Interviewer: The target is a carrier domain-containing protein, possibly just one domain of it, and the binder is a nanobody.

The target sequence: MATKTEQLRAWLTGLHQEPVTVDDETDLIESGLVTSLQFVQMVMEIERIHGTKLEPGVITIEKMRTVKAIEEAVFQPQPEAV

The starting nanobody: QLQLQESGPGLVKPSETLSLTCTVSGGSISLGLVIWGWIRQPPGKGLEWIGHILLEEMTDYEPSLENRVTISVDTSKNQFSLKLSSVTAADTAVYYCARRDLRTGDSHRGQGTLVTVSS

In silico complex, binder last:
């Protein structure tokens, strides 16, 4: 079973016909991987993967800019053992 | 009832900047996953997309206009604007501001304002 983050990365990679690499810290906006219309599509896909509608305070450029930021703001990784 | 109204000069001299404002009433410009945009219709031609803005920051512009166009939002006045620099007679058109909610597909368009580029 793919994790939520893995599902999102697969969706992002599938937006383009050409192979693209999407690392956890790739800037999805500044790199041009996600246009404004694709940004809204991405939010809806995140909601589908996560299973709930996102709160307005989560839907910001800063929190949606990278896969890592999305994981922390929405998918909430389990705390690491310290 | 949500309404959009264009305003600005109807006559612009060649090489100057065309500047229009869209005033939004009956709803807030800062709510939702909504694009706010500008389209135009040159005389005798179809509608041409100019560009739009999302979340006050993320813009997309028609590639042929990209170097001359700026769309921005003023949330305190519930307005968004178009600036098109270095105009020529080819920029003469009826200009419309528009709104589209990308979750629901709801669309709204202003009544349009004629801008003529002439000496």
């Amino acid at each position: 079973m793919a994790t939520k983050t893995e599902q999102l990365r697969a969706w992002l990679t599938g937006l383009h016909q050409e192979p693209v690499t999407v690392d956890d810290e790739t800037d999805l906006i500044e790199s041009g991987l996600v246009t404004s219309l694709q940004f809204v599509q991405m939010v809806m896909e995140i909601e589908r993967i996560h299973g709930t509608k996102l709160e307005p305070g989560v839907i910001t450029i800063e929190k949606m800019r990278t896969v890592k930021a999305i994981e922390e703001a929405v998918f909430q990784p389990q705390p690491e053992a310290v | 009832q949500l309404q959009l109204q264009e305003s600005g000069p109807g006559l612009v001299k060649p090489s100057e900047t065309l500047s229009l404002t869209c005033t939004v009433s009956g709803g807030s410009i800062s709510l939702g996953l909504v694009i706010w945009g500008w389209i135009r219709q040159p005389p005798g031609k179809g509608l041409e997309w100019i560009g739009h803005i999302l979340l006050e920051e993320m813009t997309d512009y028609e590639p042929s206009l990209e170097n001359r166009v700026t769309i921005s939002v003023d949330t305190s006045k519930n307005q968004f604007s178009l600036k098109l620099s270095s105009v020529t007679a080819a920029d003469t058109a009826v200009y419309y501001c528009a709104r589209r909610d990308l979750r629901t597909g709801d669309s709204h368009r202003g009544q349009g304002t004629l801008v003529t580029v002439s000496s």

Where do they meet?

Designer: On a mostly helical patch that includes target Ser36, Leu37, Phe39, Val40, Val43 and Ile61. All structures and changes in binding here are computed, not measured. Numbering is sequential along each chain rather than by an antibody scheme. Each trial mutates the parent, meaning the best nanobody so far.

Interviewer: What are His52→Ala and Arg103→His likely to do to binding?

Designer: Likely diminish it greatly. In the parent, His52 in CDR2 hydrogen-bonds to target Ser36 and rests against target Leu37, while Arg103 in CDR3 forms a salt bridge with target Glu47. The variant cannot be placed reliably. Alanine lacks a polar side chain and histidine is mostly uncharged, so either mutation could be responsible.

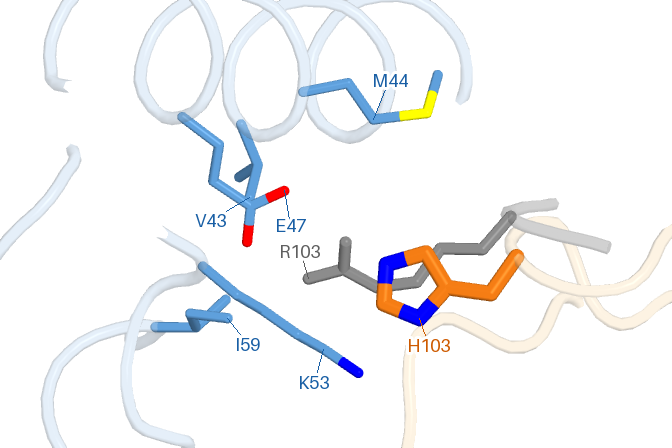
Arg103→His laid onto the parent's pose near target Glu47 and Lys53, with the old side chain gray, the new one orange and target residues blue. Throughout, dashed lines are the polar contacts of just the one model drawn; the text goes by what most predictions agree on, which may be fewer bonds.

Interviewer: Leu33→Asp with Arg103→Phe would impair recognition of the target. True?

Designer: True, predicted recognition is severely impaired. The parent's Leu33, in CDR1, lies against target Val40 and Val43. No dependable complex emerges, but aspartate would bring a charge to those nonpolar side chains, and phenylalanine cannot keep the arginine's salt bridge.

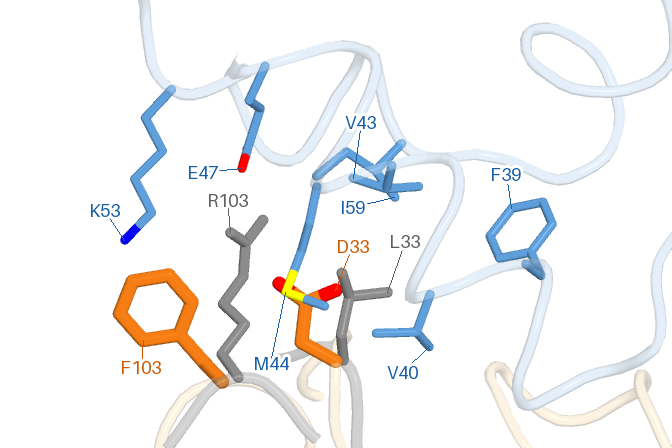
Leu33→Asp and Arg103→Phe laid onto the parent's pose, with target Val40, Val43 and Glu47.

Interviewer: Say whether Leu55→Phe with Met58→Ser raises binding.

Designer: It doesn't; it lowers predicted binding sharply. Both original CDR2 residues touch target Phe39 and Ile61, and the methionine also reaches target Ile29, Thr35 and Ser36. The variant's placement is uncertain. Serine may leave that surface uncovered, or phenylalanine may crowd it.

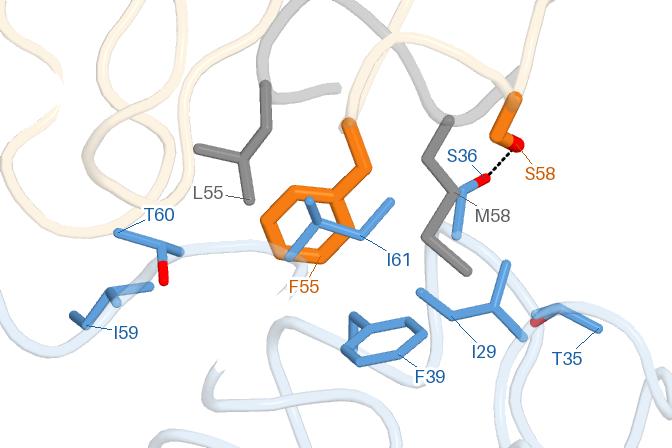
Leu55→Phe and Met58→Ser, with target Ile29, Phe39 and Ile61.

Interviewer: Is it correct that the variant with Ile35→Met and Leu54→His outperforms the parent?

Designer: Incorrect; it is predicted to underperform badly. Binder Ile35 has no consistent contact, whereas binder Leu54 sits against target Ser36, Phe39 and Val40. A polar ring may suit that spot poorly, though there is no trustworthy structure to confirm it.

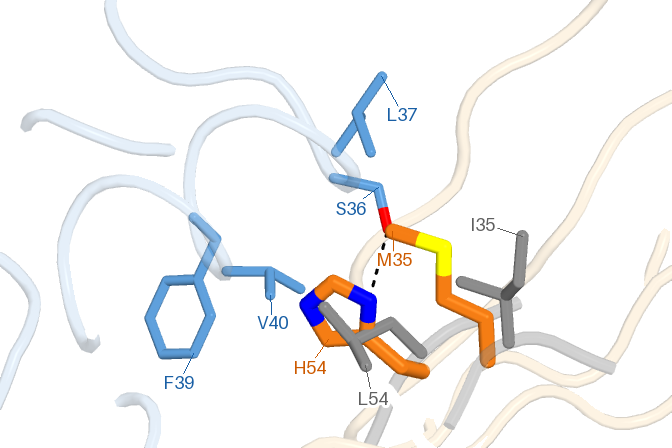
Ile35→Met and Leu54→His, with target Ser36, Leu37, Phe39 and Val40.

Interviewer: What are Met58→Ile and Leu102→Pro likely to do?

Designer: Likely enhance binding, and both are carried forward. Binder Ile58 keeps target Ile29, Ser36, Phe39 and Ile61, giving up Thr35, and binder Pro102 meets target Leu37 and Val40 as leucine did. Elsewhere, binder Leu33 gains target Ile59, and binder Arg103 gains target Met44. The less flexible replacements may seat the loops better, but I can't separate their effects.

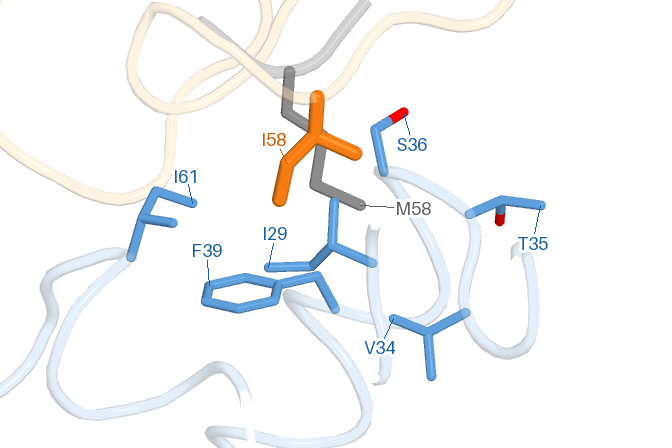
Met58→Ile, with target Ile29, Ser36, Phe39 and Ile61.

Interviewer: Leu54→Tyr with Arg103→Asn would impair recognition. True?

Designer: True, modelled recognition is far poorer. The parent's Leu54 nestles against target Ser36, Phe39 and Val40, where tyrosine may be too large. Short, neutral asparagine is unlikely to match the arginine's reach to target Val40, Met44 and Glu47. Both ideas are inferences, since the variant has no convincing placement.

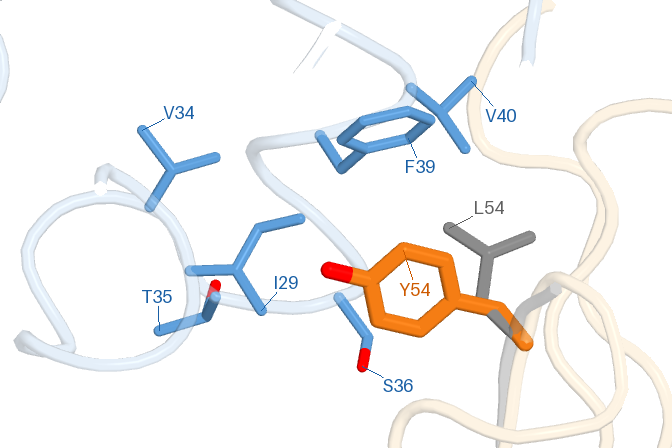
Leu54→Tyr, with target Ser36, Phe39 and Val40.

Interviewer: Say whether Leu33→Trp with Leu54→Gln raises binding.

Designer: It doesn't; predicted binding falls steeply. Between them, these leucines cover target Ser36, Phe39, Val40, Val43 and Ile59. The new contacts can't be established, but tryptophan may be too bulky and glutamine too polar for this largely hydrophobic surface.

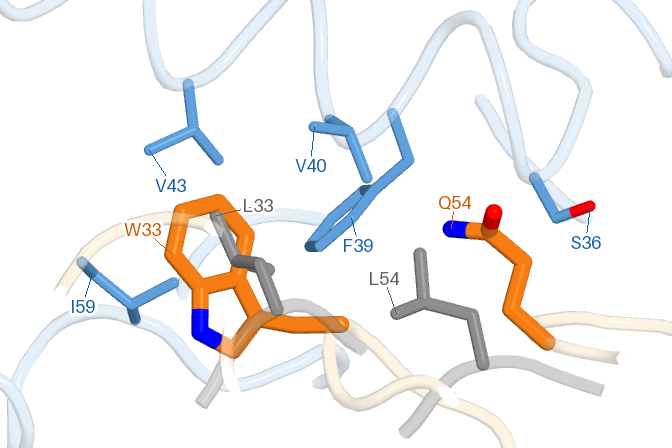
Leu33→Trp and Leu54→Gln, with target Phe39, Val40, Val43 and Ile59.

Interviewer: Is it correct that Ile35→Phe with Asp60→Leu outperforms the parent?

Designer: Correct; it is predicted to bind better, and becomes the parent. Binder Ile35 only grazes target Leu37, while phenylalanine spreads across target Ser36, Leu37 and Val40. Binder Leu60 merely brushes target Ser36, giving up the aspartate's hydrogen bonds to that residue's side chain and backbone, and binder Pro102 loses target Leu37. The ring's packing may outweigh those losses, or removing a partly buried charge may itself help.

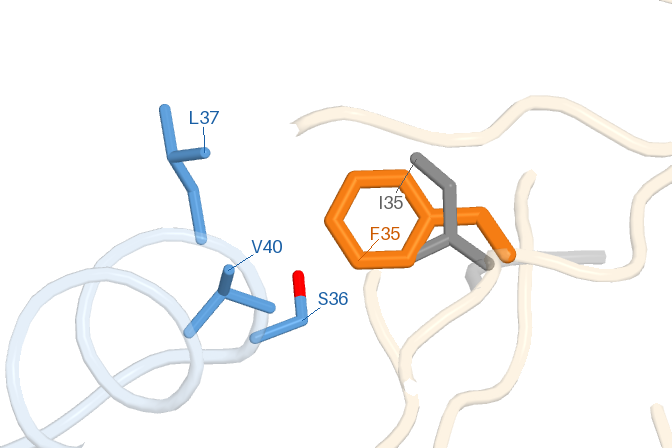
Ile35→Phe, with target Ser36, Leu37 and Val40.

Interviewer: What are Phe35→Arg and Ile58→Leu likely to do to binding?

Designer: Likely diminish it a great deal. Binder Arg35 hardly reaches target Ser36, Leu37 and Val40, which the ring covers. Binder Leu58 keeps the isoleucine's partners, and binder Leu60 picks up target Leu37. Losing the ring's packing is the more visible explanation, though the altered branching at binder position 58 could also matter.

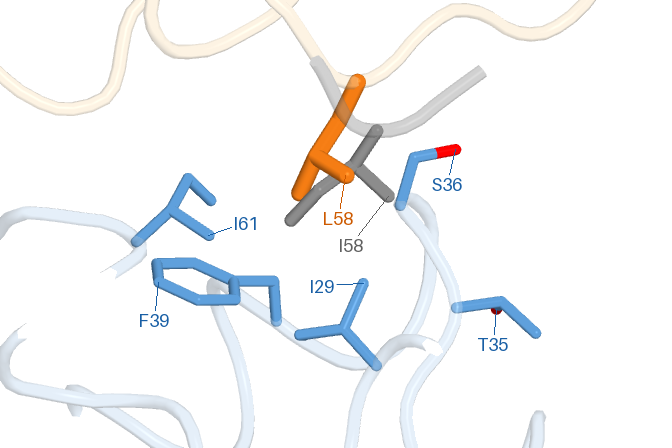
Ile58→Leu, with target Ile29, Ser36, Phe39 and Ile61.

Interviewer: Leu31→Glu with Arg100→Glu would impair recognition. True?

Designer: Not true; recognition is predicted to improve, so both join the parent. Neither position, in CDR1 and CDR3 respectively, touches the target steadily before or after. Binder His52 gains packing against target Ser36, but the contacts don't really explain the result. An effect on overall charge or loop shape is possible.

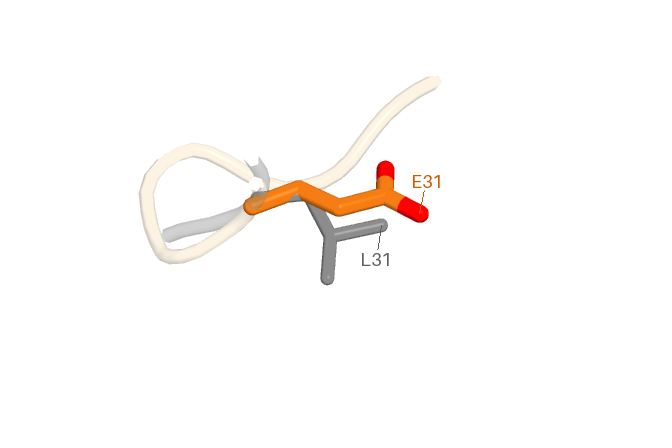
Leu31→Glu, with no target residue near enough to be drawn.

Interviewer: Say whether Leu55→Ile with Leu60→Asp raises binding.

Designer: It doesn't; it lowers computed binding. Binder Ile55 still meets target Phe39 and Ile61. Binder Asp60 recovers its hydrogen bonds to target Ser36, while binder His52 loses its packing there. Those bonds may not repay the cost of stripping water from a carboxylate, or isoleucine may fit less well than leucine.

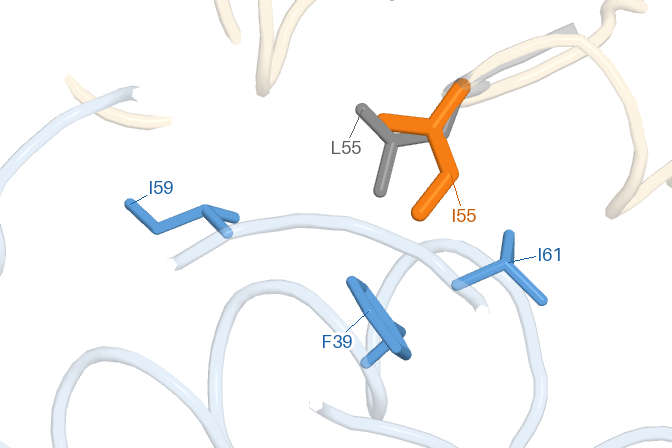
Leu55→Ile, with target Phe39, Ile59 and Ile61.

Interviewer: Is it correct that Leu33→Val with Arg103→Met outperforms the parent?

Designer: Incorrect; it is expected to underperform by a wide margin. Binder Val33 retains target Ile59 but loses Phe39, Val40 and Val43. Binder Met103 adds target Met44 to the arginine's contact with target Val40. Packing also disappears between binder Leu54 and target Val40, and between binder His52 and target Ser36. Valine seems too short to span the patch, although it doesn't act alone.

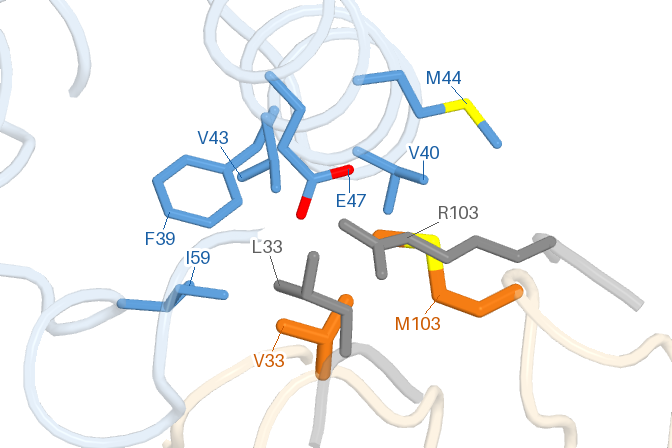
Leu33→Val and Arg103→Met, with target Phe39, Val40, Val43, Met44 and Ile59.

Interviewer: What are Pro102→Val and Arg103→Lys likely to do?

Designer: Likely diminish binding substantially. Binder Val102 still touches target Val40, while binder Lys103 trades that same partner for a salt bridge with target Glu47. Binder Leu33 also loses target Val40, and binder His52 its packing against target Ser36. Perhaps the altered CDR3 shifts the interface at a cost the salt bridge cannot cover.

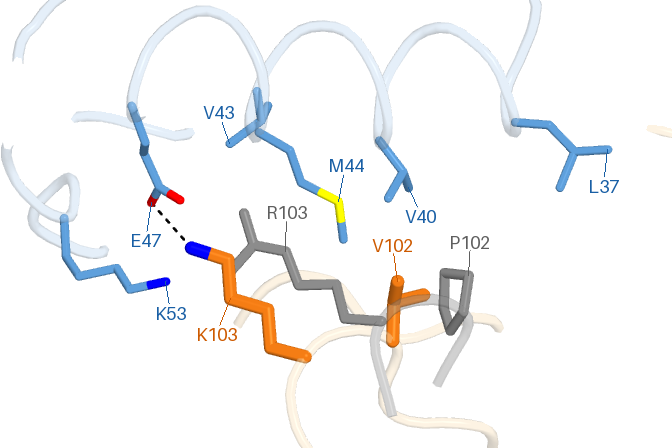
Pro102→Val and Arg103→Lys, with target Val40, Met44 and Glu47.

Interviewer: Ile58→Tyr with Arg103→Lys would impair recognition. True?

Designer: True, and the predicted loss is large. Binder Tyr58 keeps the isoleucine's partners, adds target Thr35 and hydrogen-bonds to the backbone of target Val34. Binder Lys103 touches target Met44 instead of Val40, and binder Glu57 loses its salt bridge with target Arg65. The ring may displace its neighbour, but lysine is also suspect, since it appears in the previous trial too.

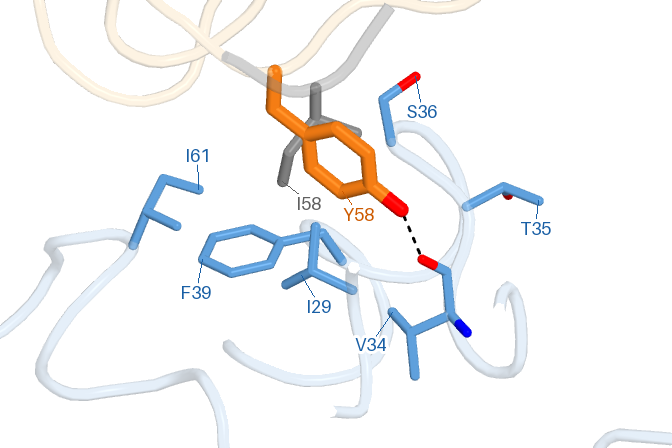
Ile58→Tyr, with target Ile29, Val34, Thr35 and Phe39.

Interviewer: Say whether Leu54→Val with Leu55→Met raises binding.

Designer: It doesn't; modelled binding drops. Binder Val54 holds target Ser36 but no longer reaches Phe39 or Val40, and binder Phe35 loses target Val40 too. Binder Met55 adds target Ile59 to Phe39 and Ile61. That gain at the edge apparently fails to offset thinner packing in the centre.

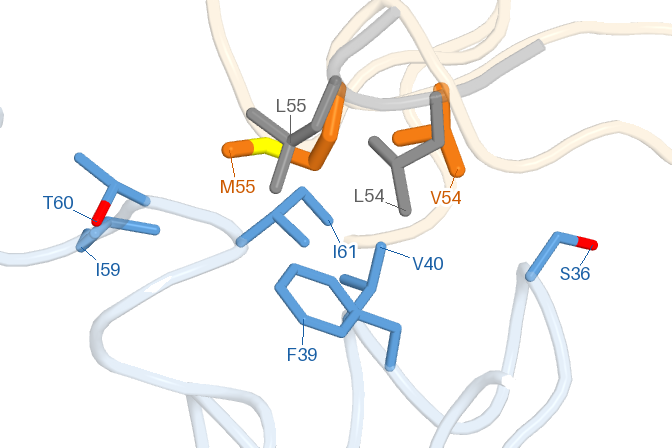
Leu54→Val and Leu55→Met, with target Phe39, Val40, Ile59 and Ile61.

Interviewer: Is it correct that Phe35→Val with Arg103→Phe outperforms the parent?

Designer: Incorrect; it falls far behind in the predictions. Both parent residues touch target Val40, and the parent's ring also covers target Ser36 and Leu37. No reliable arrangement is found for the variant. Valine is probably too small to replace that ring, and phenylalanine may sit awkwardly in the flexible arginine's place.

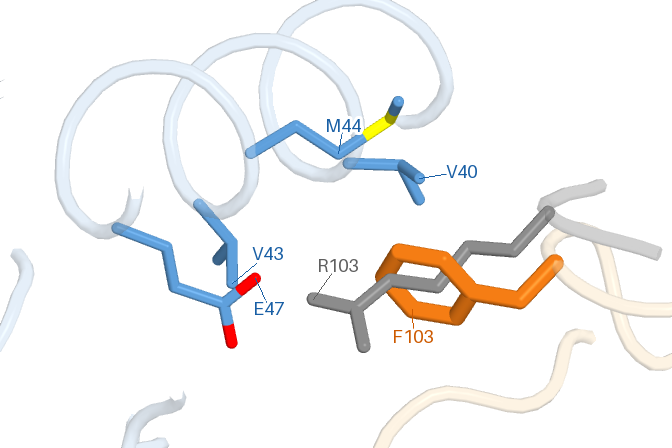
Arg103→Phe, with target Val40, Val43, Met44 and Glu47.

Interviewer: What are Phe35→Tyr and Leu60→Thr likely to do to binding?

Designer: Likely diminish it. Binder Tyr35 keeps the ring's contacts and hydrogen-bonds to the backbone of target Ser36, while binder Thr60 bonds to that serine too. However, binder His52 loses its packing there, and binder Arg103 comes near the like charge of target Lys53. Burying the new hydroxyls may cost more than their bonds return.

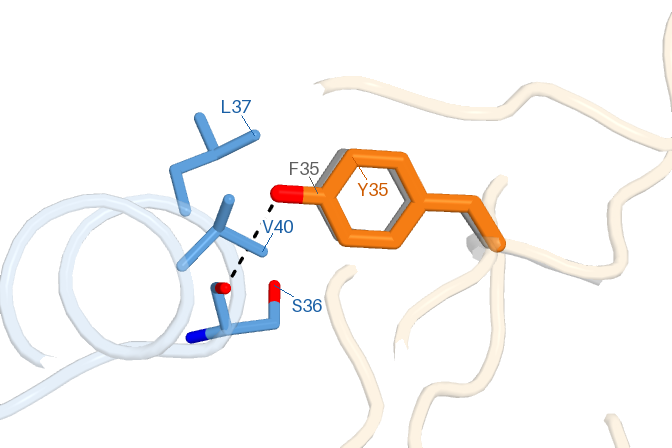
Phe35→Tyr, with target Ser36, Leu37 and Val40.

Interviewer: Which design is best overall?

Designer: The one carrying Leu31→Glu, Ile35→Phe, Met58→Ile, Asp60→Leu, Arg100→Glu and Leu102→Pro. It is predicted to bind far better than the starting nanobody, and its interface is modelled with confidence.

Its sequence: QLQLQESGPGLVKPSETLSLTCTVSGGSISEGLVFWGWIRQPPGKGLEWIGHILLEEITLYEPSLENRVTISVDTSKNQFSLKLSSVTAADTAVYYCAREDPRTGDSHRGQGTLVTVSS

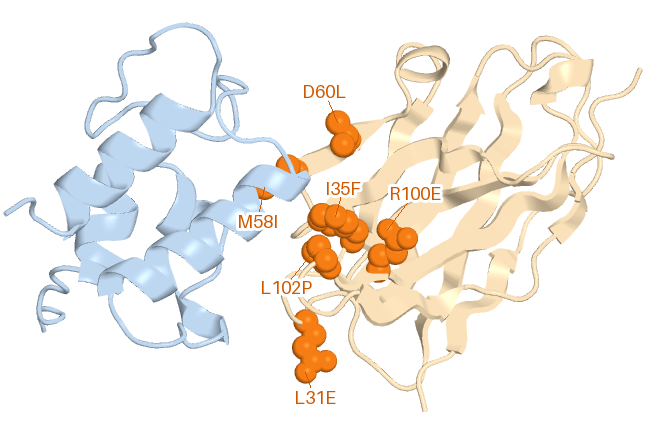
The whole final complex, with the target pale blue, the binder pale orange and side chains that differ from the start as orange spheres.

Interviewer: So what does this target want from a binder?

Designer: The predictions favor closely fitted hydrophobic cover around target Phe39 and Val40, though the mutations come in pairs, so each position's preference is inferred. On the binder, that means leucines at 33 and 54 over the centre, Phe35 across target Ser36, Leu37 and Val40, and binder Leu55 and Ile58 against target Phe39 and Ile61.

Around that core, they favor keeping binder His52 hydrogen-bonded to target Ser36, binder Glu57 paired with target Arg65, and binder Pro102 and Arg103 against target Val40. The binder's Leu60, Glu31 and Glu100 also belong to the favored design, despite little or no direct contact.

They argue against shortening the core side chains, making them polar or charged, or putting aromatic rings at binder positions 33, 54, 55 or 58. Every variant replacing binder Arg103 is predicted to bind far worse, always alongside another mutation. Extra polar bonds are no guarantee either: here, variants that add them while losing contacts elsewhere are predicted to bind less well.